Nanobody variants against a gammaproteobacterial isomerase

The target was a protein from Gammaproteobacteria annotated as 1-(5-phosphoribosyl)-5-((5-phosphoribosylamino)methylideneamino)imidazole-4-carboxamide isomerase, or possibly one domain of it. Its site comprised an N-terminal strand, further strands from the middle of the chain, their adjoining loops and a tryptophan on a helix. All structures and binding effects described here were predicted by a model, and none was measured in an experiment.

Target sequence: MTLPEKLNIHKRSSELELVYPNNYSVRLSAEYLRVFSPSAEVQGHAQGKDILQYGKRNVQFLDIEPQGNYAIKINFSDGHDTGIYSWDYLYELATEYEKNWANYLERLSREKKSRTPLFIDAVTD

Starting nanobody (VHH): QLQLVESGGGLVQAGGSMRLSCAASRNILLYTMGWHRQAPGKQRELVAKIFIEGTGYADSVKGRFTISRDNTKNTVYLQMNSLKVEDTAVYYCAADQGEEEFDYWGQGTQVTVSS

This is the structural model for those sequences.
Amino acid sequence: MTLPEKLNIHKRSSELELVYPNNYSVRLSAEYLRVFSPSAEVQGHAQGKDILQYGKRNVQFLDIEPQGNYAIKINFSDGHDTGIYSWDYLYELATEYEKNWANYLERLSREKKSRTPLFIDAVTD
Amino acid sequence: QLQLVESGGGLVQAGGSMRLSCAASRNILLYTMGWHRQAPGKQRELVAKIFIEGTGYADSVKGRFTISRDNTKNTVYLQMNSLKVEDTAVYYCAADQGEEEFDYWGQGTQVTVSS
């Protein structure tokens, strides 16, 4: 289990900073964590059946809570609250960021989707 | 809102030991927890801190003080051994969740070390 030494929550930029041993530190955006949520609603029920998340550029953290000693649960501003991020999954997301993000952007292009929401419902907040 | 309550302070002879406790109102796993102290006429100083994994100590207390926590009880401890008169202070429990400042503070508990 790859446990960070410290978590820093950057509210203004909506980033989660993971501080690991040996001066390895990484900041993960709320968008990145949202589109790679480990929730079944994102990953689907079968391997290779993940559901493309799009329109999430402006998603923010609402809350970050421990889930036992093994994970964190993240509540997002778009109502997604079912993602439980194990410490090992967070480490994977940190170390694979460039690859994951590049593949995500390419998939958005292929499926003709965007990071930007198509309409904004700012009134229903 | 995180609430912190210290206990365990009092009067102790130099060379003695004392254990402070800090009870938190919710799970503290994701917080950096710290003990600070303030002697009369002096600035508040960090004494010890504890992360998710790892600890840090002020030089003046290394080898004598130990910070620990019990996440099942939402409690942080400061074990103070080989106490000196210079350790006399009000001791404060504090918590930080990544704003780079301790945002939550207890009321403090007095520790008095007599010669």

Residues are numbered sequentially along each chain, without an antibody numbering scheme. At the start, the binder's CDR1 lay against target Pro66 and its surroundings, CDR2 met target Leu3, Glu5 and Lys6, and CDR3 reached target Lys6 and Ile9. Each step was compared with the reference, meaning the best design up to that point.

Step 1. Binder Leu29 to Ile, in CDR1, was predicted to diminish binding. Leucine had rested on target Pro66, whereas the isoleucine variant could not be placed reliably on the target. Branching closer to the backbone may have suited this loop less well, although there were no new contacts to test that idea against.

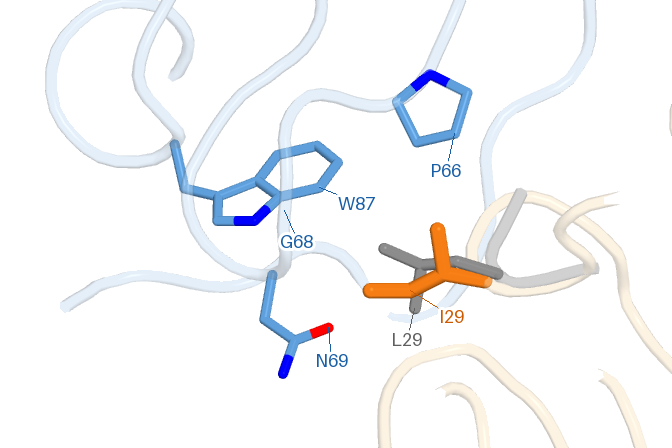
Binder Leu29 to Ile, with the old side chain in gray, the new one in orange, and target Pro66, Gly68, Asn69 and Trp87 in blue. Only one of the repeated predictions is pictured each time, with dashes for its possible hydrogen bonds; the text goes by what most predictions agree on, which may be fewer bonds.

Step 2. With binder Leu29 to Tyr, predicted binding was essentially unchanged. Tyrosine kept the contact with target Pro66, reached Asn69 and Trp87, and hydrogen-bonded to the Asn69 backbone. Meanwhile, binder Glu53 lost its backbone hydrogen bond with target Glu5, which may have offset the gains. The edit was not kept.

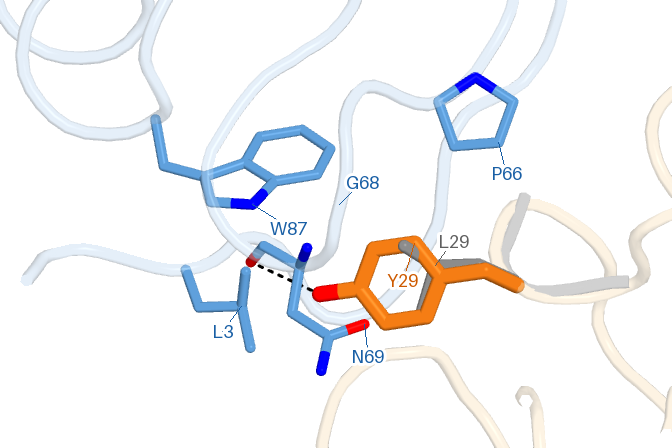
Binder Leu29 to Tyr, beside target Pro66, Asn69 and Trp87.

Step 3. Binder Ile52 to Val, in CDR2, greatly reduced predicted binding. Isoleucine had packed against target Leu3 and Lys6 while its backbone hydrogen-bonded to that of Glu5. No dependable binding arrangement emerged with valine, suggesting that even one carbon's worth of hydrophobic reach mattered here.

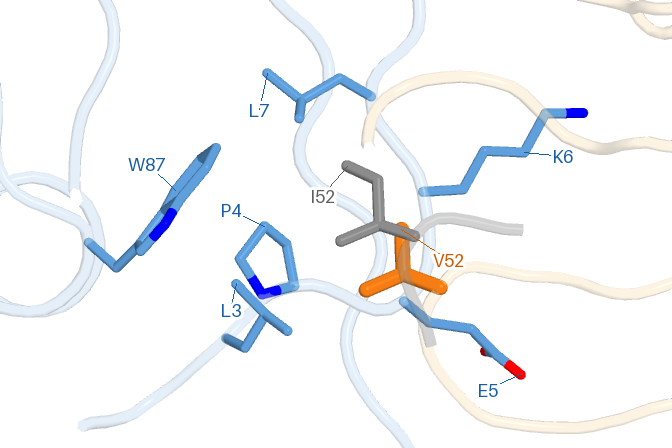
Binder Ile52 to Val, with target Leu3, Glu5, Lys6 and Trp87.

Step 4. The variant carrying Gln97 to Arg, in CDR3, was expected to be a weaker binder. Glutamine had lain against target Ile9, and with arginine the binder's placement became uncertain. A longer, positively charged side chain may have been hard to fit beside that nonpolar strand residue.

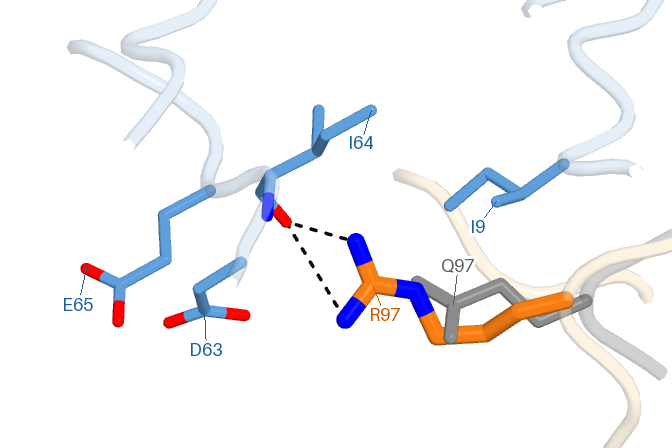
Binder Gln97 to Arg, near target Ile9, Asp63, Ile64 and Glu65.

Step 5. Predicted binding fell sharply with binder Leu30 to Arg. This CDR1 leucine had nestled among target Ile64, Glu65, Pro66, Ile72 and Trp87, and the variant yielded no trustworthy complex. That patch is mostly hydrophobic, so the cost of burying a charge was a likely cause.

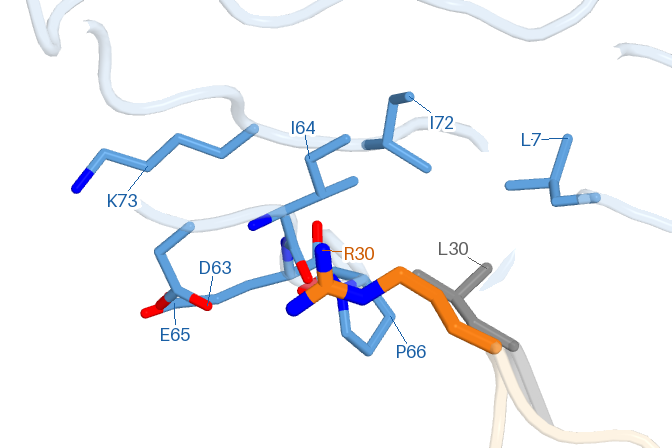
Binder Leu30 to Arg, with the variant laid onto the earlier design's pose beside target Ile64, Glu65, Pro66 and Ile72.

Step 6. Binder Glu53 to Phe, in CDR2, was predicted to diminish binding greatly. Glutamate had touched target Leu3 and shared a backbone hydrogen bond with Glu5, while the variant had no well-defined position on the target. Phenylalanine could in principle make both contacts, so they did not explain the loss. The starting design remained the reference.

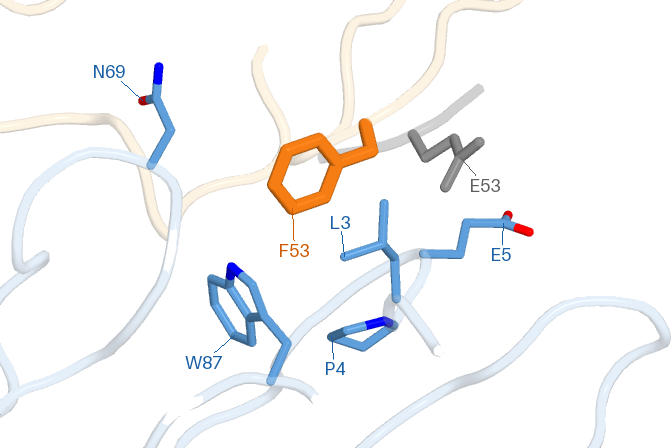
Binder Glu53 to Phe, with target Leu3, Pro4, Glu5 and Asn69.

Step 7. Binder Gly54 to Ser, in CDR2, improved predicted binding. Glycine had made no steady contact, and serine only grazed target Leu3, Pro4 and Glu5. Nearby, however, binder Phe51 gained packing against target Pro4, Glu5 and Leu7. Binder Asn27 left target Pro66, binder Glu53 loosened from target Leu3, and binder Ile52 lost its backbone hydrogen bond with target Glu5. Being less flexible than glycine, serine may have favored a loop shape that seated Phe51 better. This variant became the reference.

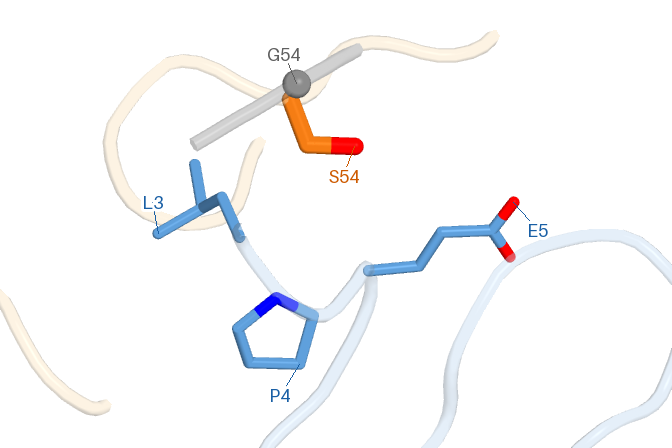
Binder Gly54 to Ser, with the old binder laid onto the new pose beside target Leu3, Pro4 and Glu5.

Step 8. Binder Glu53 to Phe, now next to Ser54, left predicted binding about the same. Glutamate had only brushed target Met1, Leu3 and Asn69, whereas phenylalanine packed against Leu3 and Asn69. Binder Leu30 lost a contact with target Leu7. The edit was not kept, but the contrast with step 6 suggested that Ser54 had made this position more tolerant.

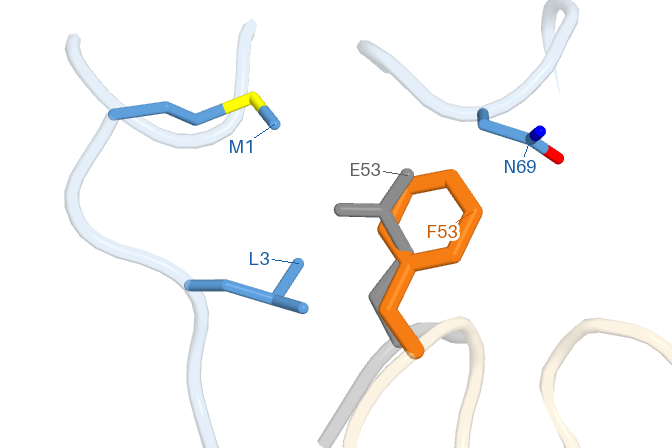
Binder Glu53 to Phe, beside target Met1, Leu3 and Asn69.

Step 9. Predicted binding was reduced by binder Glu99 to His, in CDR3. Glutamate had packed against target His10 and hydrogen-bonded to it, but histidine found no lasting partner. A hydrogen bond from binder Asn71 to target Asn69 also disappeared. The flexible, acidic side chain probably suited this stretch of the target, where Lys11 and Arg12 follow His10.

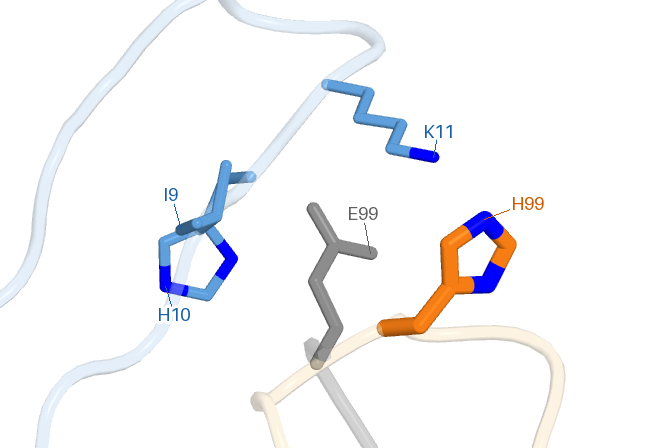
Binder Glu99 to His, with target Ile9, His10 and Lys11.

Step 10. Binder Leu29 to Tyr, this time with Ser54 present, was predicted to boost binding. Where leucine had met only target Pro66, tyrosine also packed against Asn69 and Trp87, hydrogen-bonding to the Asn69 backbone and to Trp87. Binder Glu53 and Ser54 settled against target Leu3 and Glu5, respectively, while binder Leu30 lost target Leu7 and binder Asn71 lost its hydrogen bond to target Asn69. The bond to Trp87, absent in step 2, may help explain the different outcome. Tyr29 was carried forward.

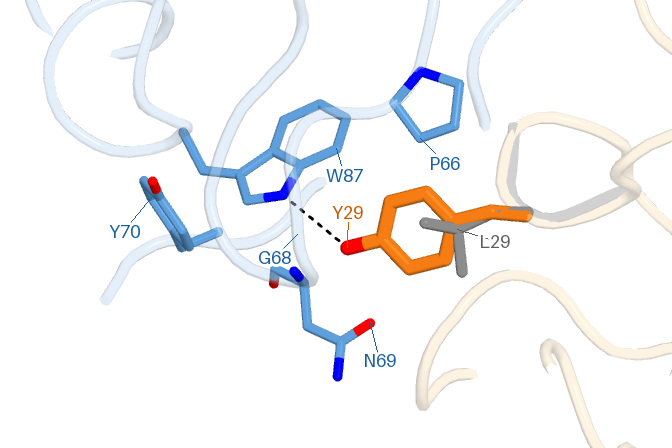
Binder Leu29 to Tyr, among target Pro66, Asn69, Tyr70 and Trp87.

Step 11. With Asp96 to Ser, in CDR3, the nanobody was expected to be a weaker binder. Aspartate had formed a salt bridge with target Lys6, and serine replaced it with a hydrogen bond. A small neutral hydroxyl apparently could not make up for the lost charge pairing.

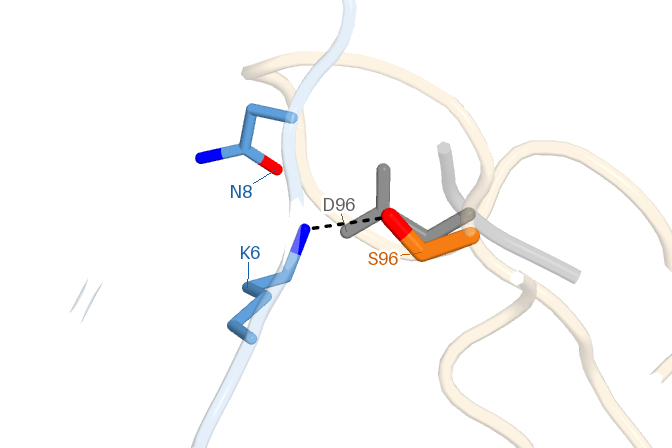
Binder Asp96 to Ser, near target Lys6 and Asn8.

Step 12. Predicted binding was improved by binder Phe102 to Trp, in CDR3. Neither residue made steady contact with the target, so the contacts did not explain the gain. The larger ring might have supported the loop from within the nanobody. Trp102 joined Tyr29 and Ser54 in the reference.

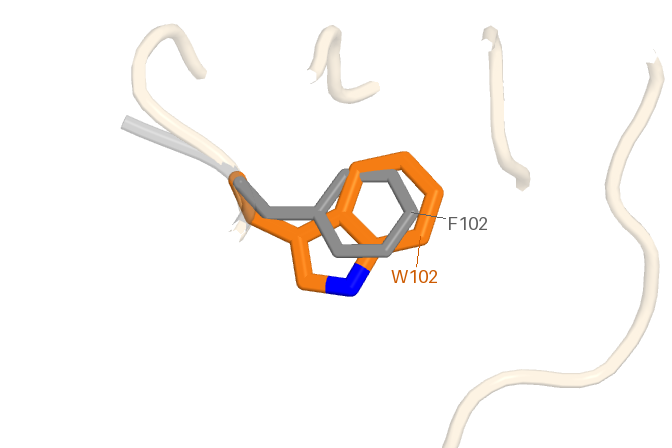
Binder Phe102 to Trp, with no target residue close enough to be drawn.

Step 13. Binder Ile52 to Glu was predicted to diminish binding severely. In this reference, isoleucine sat against target Leu3 and Trp87, and the glutamate variant could not be positioned with confidence. A carboxylate would probably shed water at a high cost between those hydrophobic side chains.

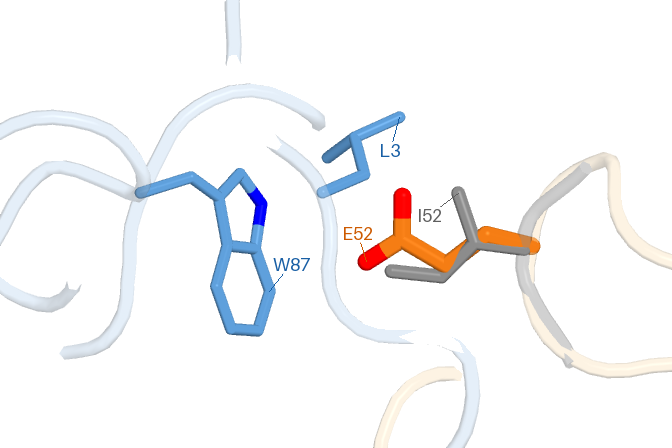
Binder Ile52 to Glu, with the variant laid onto the earlier design's pose beside target Leu3 and Trp87.

Step 14. The nanobody with Ile52 to Pro was expected to be a far weaker binder. Packing against target Leu3 and Trp87 gave way to a glancing contact with Pro4, and binder Glu53 also came away from target Leu3. Proline restricts the backbone and, like valine, probably lacked the reach of isoleucine.

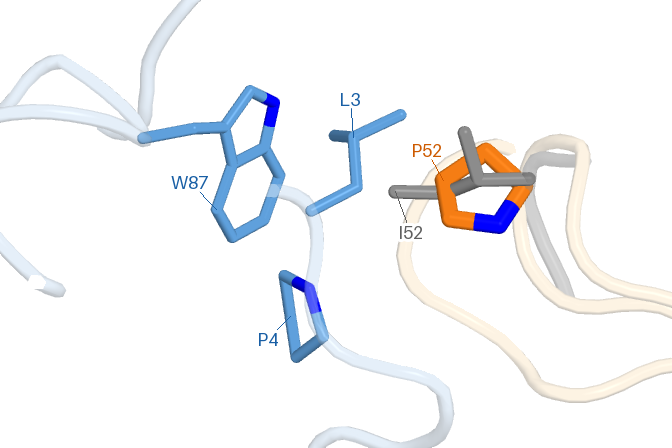
Binder Ile52 to Pro, with target Leu3, Pro4 and Trp87.

Step 15. Binder Phe51 to Trp, in CDR2, sharply reduced predicted binding. Phenylalanine had lain along target Pro4, Glu5, Lys6 and Leu7, but tryptophan gave no reliable bound structure. Although still aromatic, the larger ring system may not have fitted against this strand.

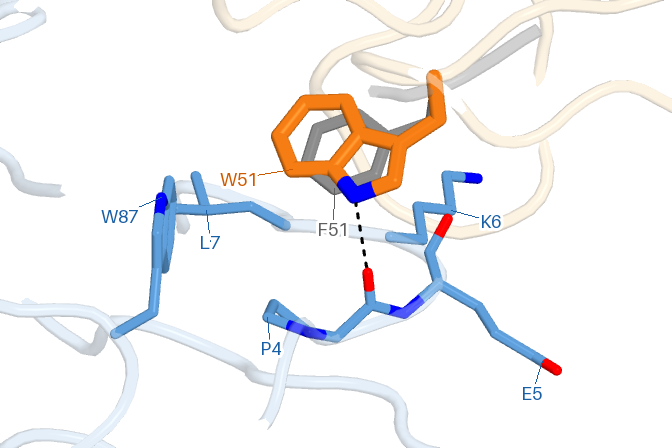
Binder Phe51 to Trp, beside target Pro4, Glu5, Lys6 and Leu7.

Step 16. After binder Asp96 to Tyr, predicted binding was effectively unchanged. Tyrosine packed against target Lys6 in place of the salt bridge, and binder Glu101 formed its own salt bridge with that lysine. This compensation, not seen with serine, may explain why tyrosine was tolerated. The reference kept Asp96.

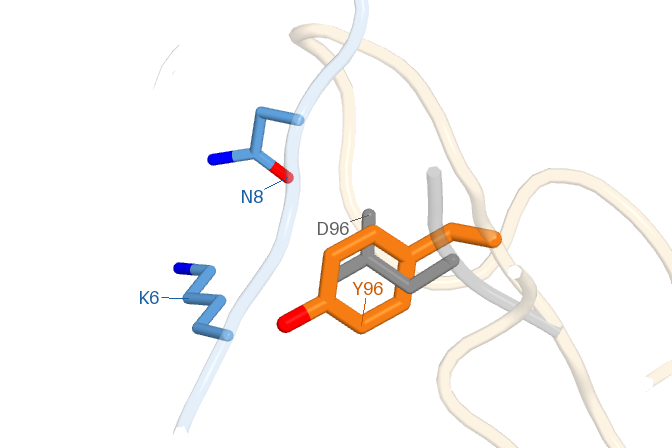
Binder Asp96 to Tyr, near target Lys6 and Asn8.

Step 17. Predicted binding was greatly reduced with binder Phe51 to Met. Of the target stretch from Pro4 to Leu7, methionine retained only Lys6. Binder Tyr29 also lost its hydrogen bonds to target Asn69 and Trp87, along with its packing against Trp87. In exchange, binder Leu30 regained target Leu7, and binder Ile52 regained target Lys6 and the backbone bond with Glu5. The phenyl ring thus seemed to help position CDR1 as well as its own loop.

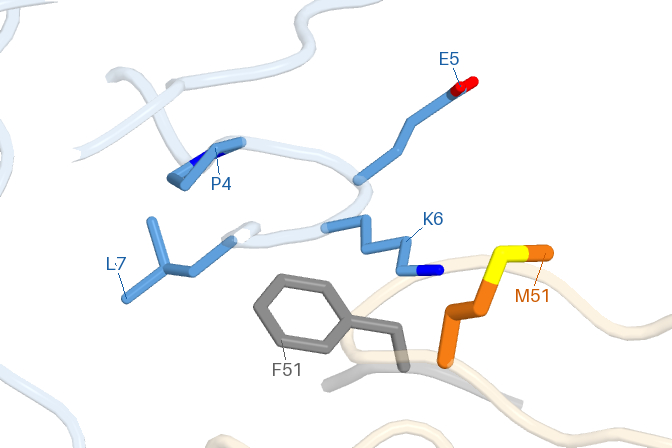
Binder Phe51 to Met, with target Pro4, Glu5, Lys6 and Leu7.

The best design overall was the reference from step 12, which combined Leu29 to Tyr, Gly54 to Ser and Phe102 to Trp. It was expected to be a much stronger binder than the starting design, and its interface was predicted with moderate confidence.

Final sequence: QLQLVESGGGLVQAGGSMRLSCAASRNIYLYTMGWHRQAPGKQRELVAKIFIESTGYADSVKGRFTISRDNTKNTVYLQMNSLKVEDTAVYYCAADQGEEEWDYWGQGTQVTVSS

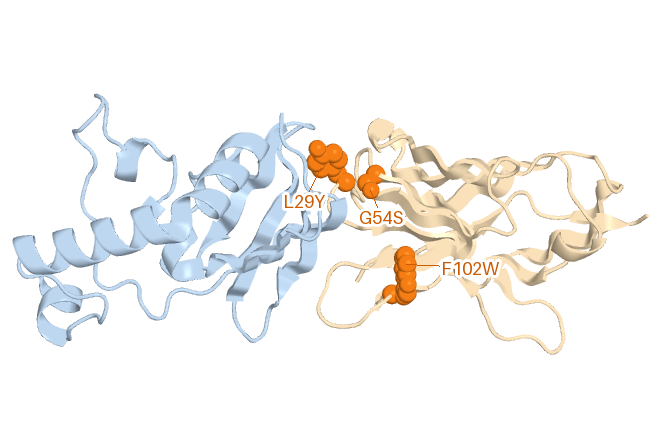
The whole final complex, with the target in pale blue, the binder in pale orange and the side chains that differ from the start as orange spheres.

Against this target, the predictions favored a closely fitted hydrophobic center. Binder Leu30 covered the patch around target Pro66 and Ile72, binder Phe51 lay along the N-terminal strand, and binder Ile52 met target Leu3 and Trp87. They also favored serine over glycine at binder position 54 and, with that serine present, a tyrosine at 29 that could both pack and hydrogen-bond. In the same setting, position 53 accepted glutamate or phenylalanine.

In CDR3, the predictions favored an acidic partner for target Lys6, supplied by binder Asp96 or, in one variant, Glu101. They preferred glutamine at binder position 97, whose backbone paired with target Ile9 in the final design, and glutamate at 99, which by then met target Lys11. Tryptophan was preferred at 102 despite having no steady target contact. The changes to avoid, by these predictions, were charge in the hydrophobic center, shorter side chains at 52, a bulkier ring or a flexible chain at 51, isoleucine at 29, and removal of the salt bridge to target Lys6 without a replacement.